# Designing a nanobody against arsenate reductase

Target, arsenate reductase: MGEYVLYHNPRCSKSRAALALLQARGIEPRVVQYLDTPPDAATLHHVVAALGKPARALLRTGEEEYAALGLADPGLDDARVIAAMAAHPRLIERPILVRGERAVIGRPPERVLELLDRVD

Starting nanobody, numbered sequentially: QVQLQESGGGLVQPGGSLRLSCAASGFSISGIILSWVRQAPGEGREWVSTINGEGTYSYYADSVKGRFTIARDNVKNTLYLLMDSLKSDDTAVYYCARYPEPLTGYAYWGQGTQVTVSS

Here is the predicted structure of the unmutated complex.
Amino acid sequence: MGEYVLYHNPRCSKSRAALALLQARGIEPRVVQYLDTPPDAATLHHVVAALGKPARALLRTGEEEYAALGLADPGLDDARVIAAMAAHPRLIERPILVRGERAVIGRPPERVLELLDRVD
Amino acid sequence: QVQLQESGGGLVQPGGSLRLSCAASGFSISGIILSWVRQAPGEGREWVSTINGEGTYSYYADSVKGRFTIARDNVKNTLYLLMDSLKSDDTAVYYCARYPEPLTGYAYWGQGTQVTVSS
Repeated sequence: MGEYVLYHNPRCSKSRAALALLQARGIEPRVVQYLDTPPDAATLHHVVAALGKPARALLRTGEEEYAALGLADPGLDDARVIAAMAAHPRLIERPILVRGERAVIGRPPERVLELLDRVD
Repeated sequence: QVQLQESGGGLVQPGGSLRLSCAASGFSISGIILSWVRQAPGEGREWVSTINGEGTYSYYADSVKGRFTIARDNVKNTLYLLMDSLKSDDTAVYYCARYPEPLTGYAYWGQGTQVTVSS
């Protein structure tokens, strides 16, 4: 019933695998190519809350911006980390599947199946 | 009807404490991401704090971190904001909200409760 939103990078193999897993189960999510249409800070705040994790759990630590912005500092609060991801969407880990008030990072891609309705 | 009703505001001296309540009716707060937002006179709304649906993570604006605590009581269907070490800059109307809503753009807001911090 709830709408599925997949934050997707088509050049990322794990992101493509997550989409394929959903499609194999008959689910066609709303695909957001977040590098083309970056989520704003308010959207990222919801995604982080839906993950139920600190915002830094979404950071791609291998990006140049991670080092340049000093994001390794564990003292940075979630609001600052979210602002950095909104301004520099390359920092955002993918894939992310969101369903209403819950989200998962699809690493490994099979984790997206955790948000699906139970099948007997 | 879906409603959020804030209470617990008042006049308090700097350094004082208040506990705000947000009673929900017409829906269960269990599993729902909830926030506190405030608006000072003549200012835009400022996000204060958010708690995730399970209540396992809480998020705070820099301006209130270490002083405010968000909490939920799913049995009483109530969201709380415990405010300590209040400053004049905390003077505002405080709202609880289901917001931001990334896909629908909907947000539910209460009528707000006034907090005034002055000597």

All structures and outcomes described here are computed predictions, not measurements.

## Candidate 1

Problem: What happens when the binder takes Ile33Val in CDR1, Glu54Ala in CDR2 and Pro100Asp in CDR3?

Solution: Together, the edits are expected to hurt, so the starting design remains the incumbent. Binder Ile33 rests against target Ala49, Ala50 and Glu101, with a backbone hydrogen bond to that glutamate. Binder Glu54 has no stable partner, and Pro100 only grazes target His46. The candidate cannot be placed reliably, and no single edit can be blamed.

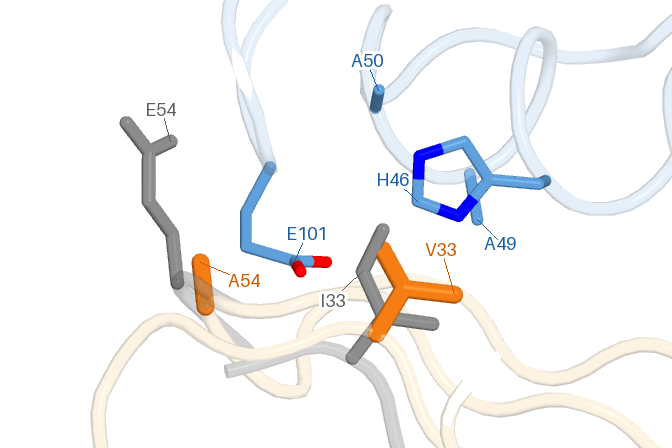
Ile33Val and Glu54Ala, with old side chains gray, new ones orange, and target His46, Ala49, Ala50 and Glu101 blue. Only one of the repeated predictions is pictured each time, with dashes for its possible hydrogen bonds; the text goes by what most predictions agree on, which may be fewer bonds.

## Candidate 2

Problem: How does the binder fare with Tyr59Glu in CDR2?

Solution: This edit is expected to hurt. The tyrosine lies against target Val48, Ala49 and Asp78 and hydrogen-bonds to the backbone of Val48 and Lys53. With glutamate, the binder's position is uncertain. Losing the ring and putting negative charge near target Asp78 are both plausible causes.

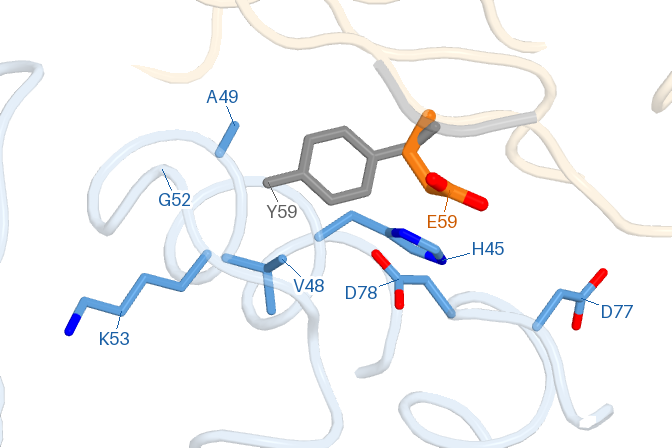
Tyr59Glu with target Val48, Ala49, Lys53 and Asp78.

## Candidate 3

Problem: What does Ile33Thr do in the binder's CDR1?

Solution: Threonine is expected to hurt, and no dependable complex emerges. It branches like isoleucine but is smaller and carries a hydroxyl, which probably suits the methyl groups of target Ala49 and Ala50 less well.

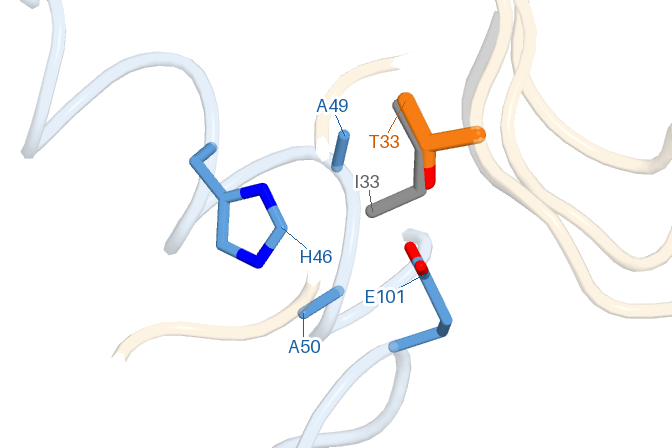
Ile33Thr, laid onto the earlier design's pose, with target His46, Ala49, Ala50 and Glu101.

## Candidate 4

Problem: What follows from Thr50Tyr in the binder's CDR2?

Solution: It is expected to make little difference, and the incumbent stays. Threonine only brushes target His45 and Ala49, whereas tyrosine presses against both and hydrogen-bonds to His45. Binder Tyr57 and Tyr59 also find new partners. However, binder Trp47, Asn52 and Tyr59 lose their packing against target His45, Ala49 and Val48, respectively, so gains and losses may cancel.

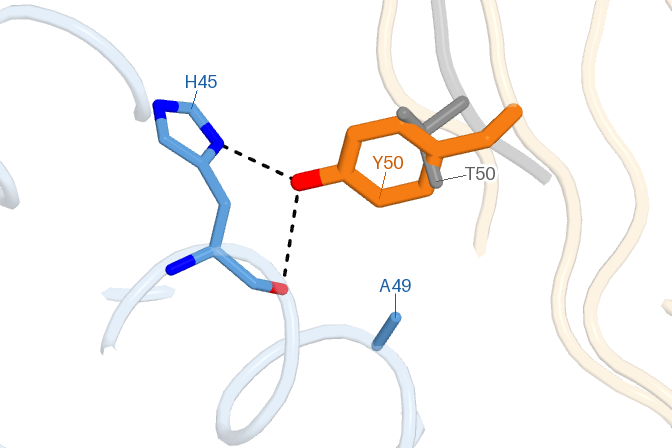
Thr50Tyr with target His45 and Ala49.

## Candidate 5

Problem: What is the joint effect of Gly31Asn, Tyr57Arg and Thr104Asp, one in each binder CDR?

Solution: The set is expected to hurt. Binder Tyr57 covers the target loop at Gly52, Lys53 and Pro54, while binder Gly31 and Thr104 make little or no contact. A flexible, charged arginine may cover that loop less well than a flat ring, but the candidate has no trustworthy placement and the edits cannot be separated.

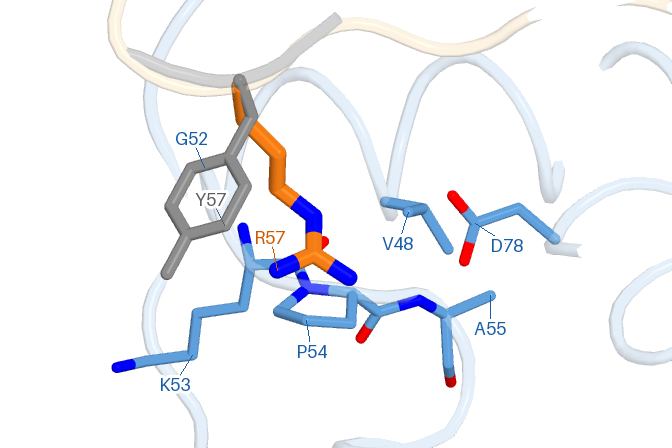
Tyr57Arg, laid onto the earlier design's pose, with target Gly52, Lys53, Pro54 and Asp78.

## Candidate 6

Problem: How does the binder respond to Pro100Asp, Pro102Tyr and Thr104Glu, all in CDR3?

Solution: These edits are expected to help greatly, and the candidate becomes the incumbent. Binder residue 102 leaves target His46 to lie against Gly2, Glu3, Val5 and Arg30, with a backbone hydrogen bond to Arg30. Binder Glu104 forms a salt bridge with that same arginine, where threonine had no partner, while Asp100 makes no lasting contact. The binder's unchanged Glu101 now reaches target Val5, Arg30 and His46. Replacing the prolines may let the loop rearrange, and the charge pairing may add to this, but no edit earns the credit alone.

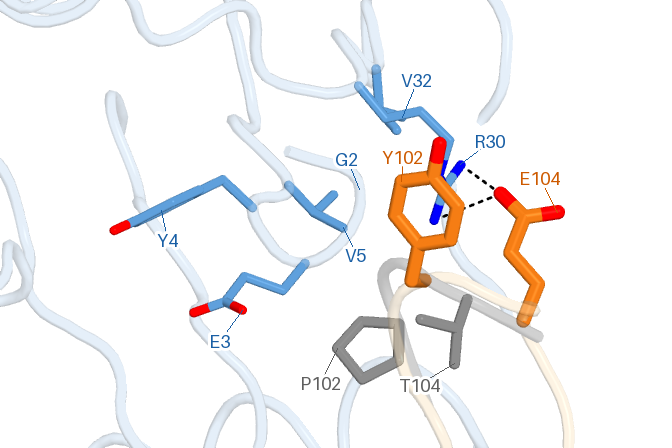
Pro102Tyr and Thr104Glu, with the old binder laid onto the new pose, beside target Gly2, Glu3, Val5 and Arg30.

## Candidate 7

Problem: What comes of Tyr102Asn in the binder's CDR3?

Solution: The edit is expected to help and is carried forward. Asparagine keeps none of the tyrosine's steady contacts with target Gly2, Glu3, Val5 and Arg30, and binder Glu101 loses its packing too. The contacts do not explain the gain, though the ring is evidently dispensable.

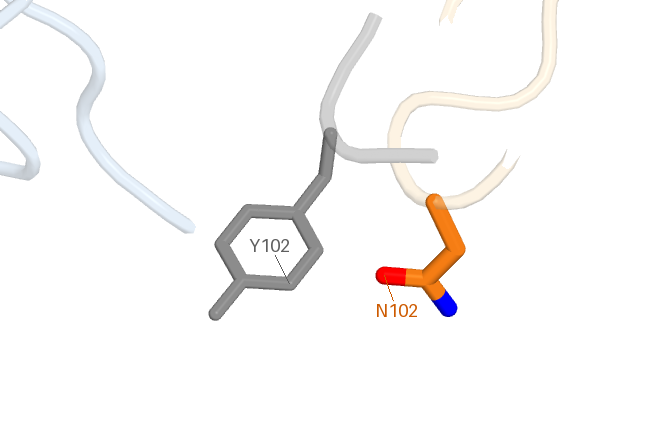
Tyr102Asn, with the old binder laid onto the new pose and no target residue near enough to draw.

## Candidate 8

Problem: What does the binder edit Ile33Val do on its own?

Solution: Valine is expected to hurt. It keeps target Ala49 and the backbone hydrogen bond to target Glu101, and picks up His46, but no longer packs against Ala50 or Glu101. Being a carbon shorter may leave this patch less well filled, a cost that could depend on the rest of the interface.

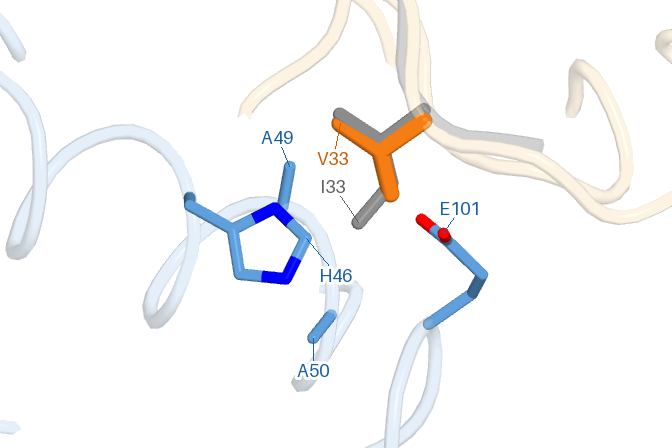
Ile33Val with target His46, Ala49, Ala50 and Glu101.

## Candidate 9

Problem: How does Arg98Asp, at the base of the binder's CDR3, affect the design?

Solution: It is expected to hurt badly. Binder Arg98 forms a salt bridge with target Glu101, and with aspartate no convincing complex is predicted. The likely reason is that attraction between opposite charges gives way to repulsion between carboxylates.

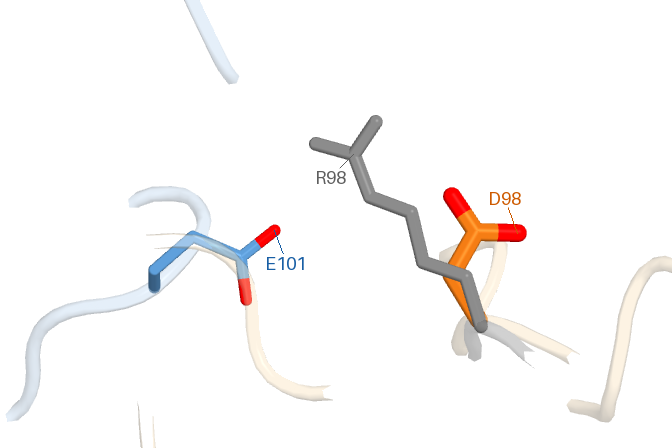
Arg98Asp with target Glu101.

## Candidate 10

Problem: What happens with Ile32Lys and Ile33Asn in the binder's CDR1, plus Tyr57His in CDR2?

Solution: This combination is expected to hurt severely. Both isoleucines touch target Glu101, with Ile33 also covering target Ala49 and Ala50, and the tyrosine lies along the target loop from Gly52 to Pro54. The more polar replacements may remove useful nonpolar surface, although their contacts cannot be modelled reliably and their separate effects are unknown.

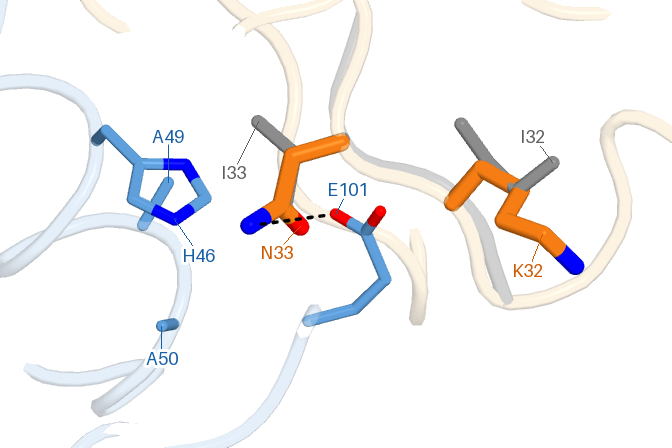
Ile33Asn and Ile32Lys with target His46, Ala49, Ala50 and Glu101.

## Candidate 11

Problem: How does the binder fare with Gly31Ile and Ile33Lys in CDR1 and Arg98Tyr in CDR3?

Solution: The edits are expected to hurt a great deal, leaving the binder's placement unresolved. Lysine brings charge to the position facing target Ala49 and Ala50, and tyrosine cannot reproduce the arginine's salt bridge to target Glu101. Isoleucine adds bulk where glycine just skimmed that glutamate. Any of these could contribute.

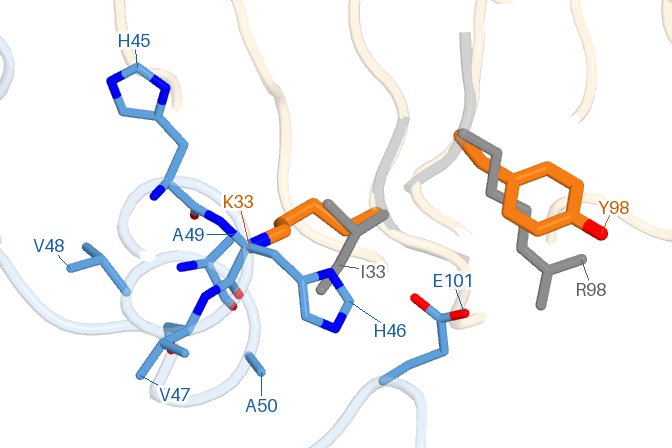
Ile33Lys and Arg98Tyr, laid onto the earlier design's pose, with target His46, Ala49, Ala50 and Glu101.

## Candidate 12

Problem: What results from Tyr57Phe and Tyr59Pro in the binder's CDR2, together with Tyr106Phe in CDR3?

Solution: As a group, they are expected to hurt. Binder Phe57 keeps the tyrosine's loop contacts and adds target Val48 and Ala49, while binder Phe106 settles against target Ala42. Binder Pro59, however, retains only target Asp78, giving up Val48, Ala49 and the hydrogen bond to the Lys53 backbone. Salt bridges from binder Asp62 to target Arg80 and from binder Arg98 to target Glu101 also disappear. Proline is a reasonable suspect, but it is not tested alone.

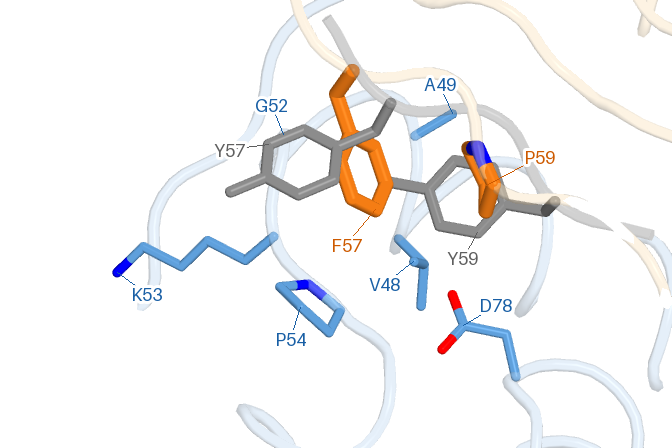
Tyr57Phe and Tyr59Pro with target Val48, Ala49, Gly52, Lys53, Pro54 and Asp78.

## Candidate 13

Problem: What is the effect of Tyr99Val in the binder's CDR3?

Solution: This edit is expected to hurt greatly. The tyrosine stretches across a target helix at Ala42, Thr43 and His46 and hydrogen-bonds to Thr43. Valine has neither the reach nor the hydroxyl, which may be why the candidate finds no clear seat on the target.

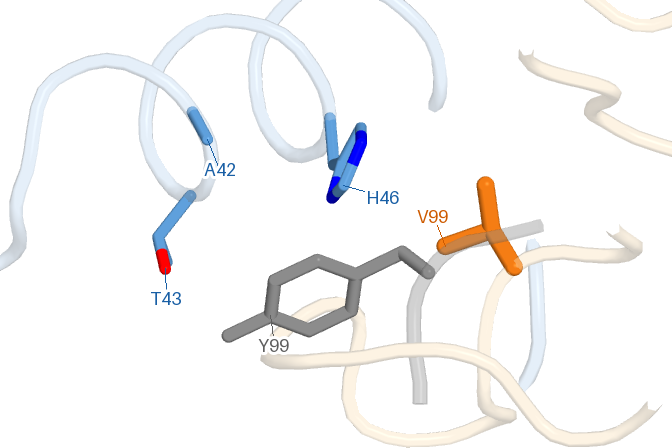
Tyr99Val with target Ala42, Thr43 and His46.

## Candidate 14

Problem: What does Glu101Ile do in the binder's CDR3?

Solution: Isoleucine is expected to help, giving a new incumbent. The glutamate only grazes target Val5 and Arg30. Its replacement nestles against target Val5, His46 and Val98 and makes a backbone hydrogen bond to Arg30, while binder Ile33 gains contact with target His46. The target's valines, both on strands, offer a nonpolar patch that probably suits a hydrocarbon better than a carboxylate.

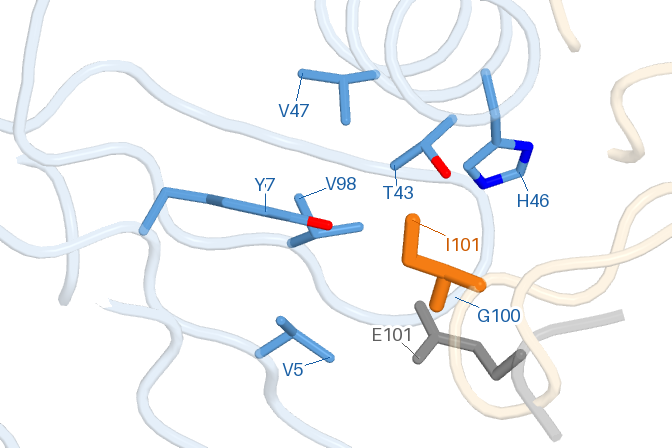
Glu101Ile with target Val5, Tyr7, His46 and Val98.

## Candidate 15

Problem: With Ile101 now in the binder, what does Ile33Val do?

Solution: The edit is expected to be roughly neutral, so the incumbent keeps Ile33. Valine holds target His46, Ala49 and the backbone hydrogen bond to Glu101, but loses packing against Ala50 and Glu101. The same losses accompany a setback in candidate 8. Perhaps binder Ile101 now steadies this region enough to tolerate the shorter side chain.

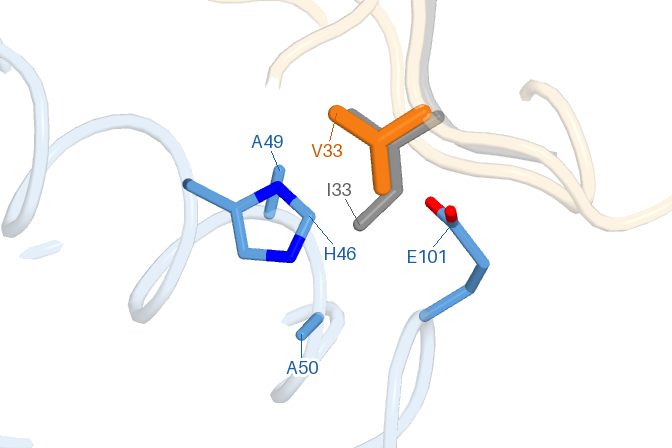
Ile33Val beside target His46, Ala49, Ala50 and Glu101.

## Candidate 16

Problem: How does the binder respond to Ile33Leu?

Solution: Leucine is expected to hurt sharply. It touches the same target residues as isoleucine and keeps the backbone hydrogen bond. Elsewhere, binder Asn52 loses target Ala49, and binder Asn102 gains a hydrogen bond to target Arg30. These small changes do not account for so large an effect. Shape may matter, since leucine branches farther from the backbone than isoleucine or valine.

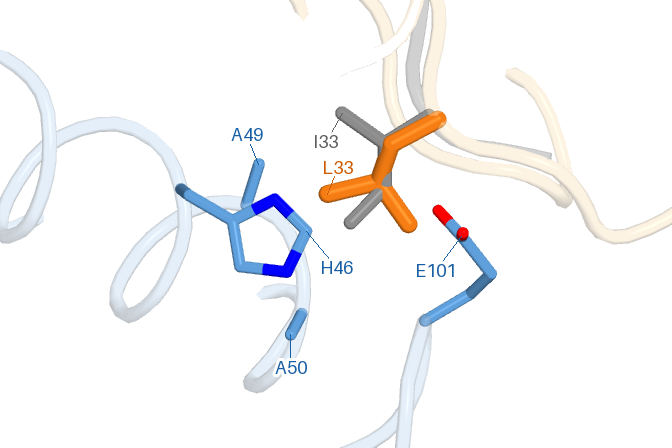
Ile33Leu with target His46, Ala49, Ala50 and Glu101.

## Candidate 17

Problem: What does Tyr99Val do in a binder that carries Ile101?

Solution: Again it is expected to hurt greatly. Valine retains target His46 but loses Ala42 and Thr43, including the hydrogen bond. The binder shifts, and its Tyr59 gives up target Ala49 and the hydrogen bonds to the backbone of Val48 and Lys53. New contacts with target His45, Asp78 and Ala79 apparently do not compensate. This suggests that binder Tyr99 helps position the whole interface.

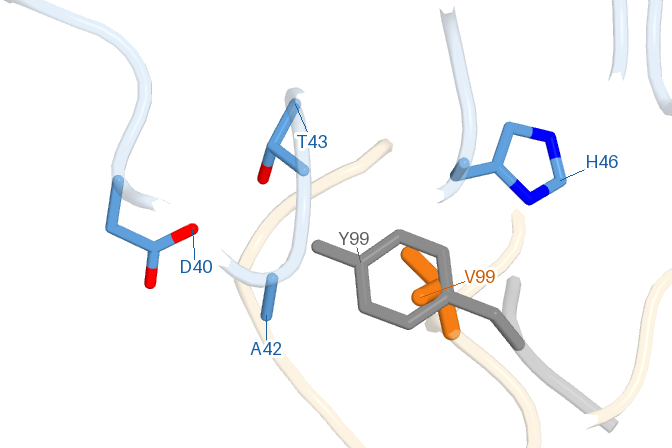
Tyr99Val with target Asp40, Ala42, Thr43 and His46.

## Candidate 18

Problem: What follows from Ile101Val in the binder's CDR3?

Solution: It is expected neither to help nor to hurt appreciably, and the incumbent stands. Valine loses target Val5 but keeps His46, Val98 and the backbone hydrogen bond to Arg30. A smaller nonpolar side chain seems sufficient here.

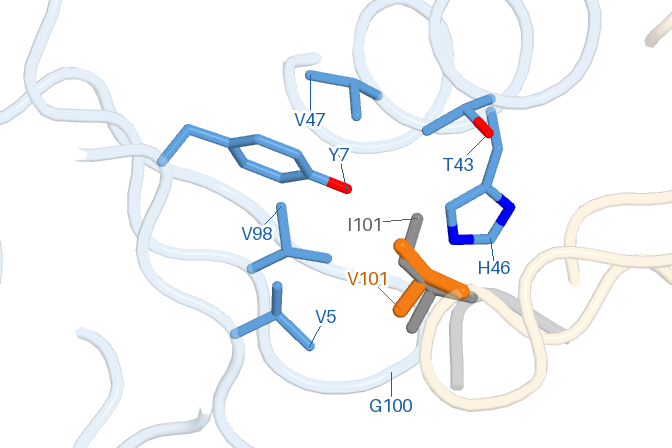
Ile101Val with target Val5, Tyr7, His46 and Val98.

## What the target wants from a binder

The best design overall is candidate 14: QVQLQESGGGLVQPGGSLRLSCAASGFSISGIILSWVRQAPGEGREWVSTINGEGTYSYYADSVKGRFTIARDNVKNTLYLLMDSLKSDDTAVYYCARYDINLEGYAYWGQGTQVTVSS

It carries Pro100Asp, Glu101Ile, Pro102Asn and Thr104Glu. Together these edits are expected to help greatly relative to the start, and the interface is predicted with confidence.

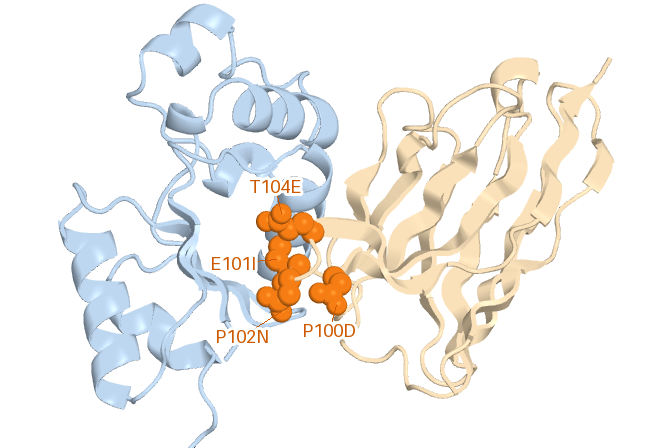
The final complex, with the target pale blue, the binder pale orange and side chains that differ from the start as orange spheres.

Along the target's helical stretch from Ala42 to Ala50 and the loop after it, the predictions favor nonpolar and aromatic binder side chains. They prefer isoleucine at 33, with valine tolerated only in the design carrying Ile101, and tyrosines at 59 and 99, which combine packing with hydrogen bonds. A ring at 57 also appears suitable, though that position is never edited alone.

In the binder's CDR3, they favor isoleucine or valine at 101, facing target His46 and Val98, and arginine at 98, paired with target Glu101. Binder Glu104 pairs with target Arg30, but it and Asp100 are supported only as part of a combined change. At binder position 102, asparagine is preferred to tyrosine, and in the final model it hydrogen-bonds to the backbone of target Gly2.

The predictions argue against leucine or polar residues at binder position 33, acidic residues at 59 or 98, and valine at 99. They also give no reason to chase extra contacts for their own sake: a binder tyrosine at 50 or 102 touches more of the target without doing better than the smaller residue that is kept.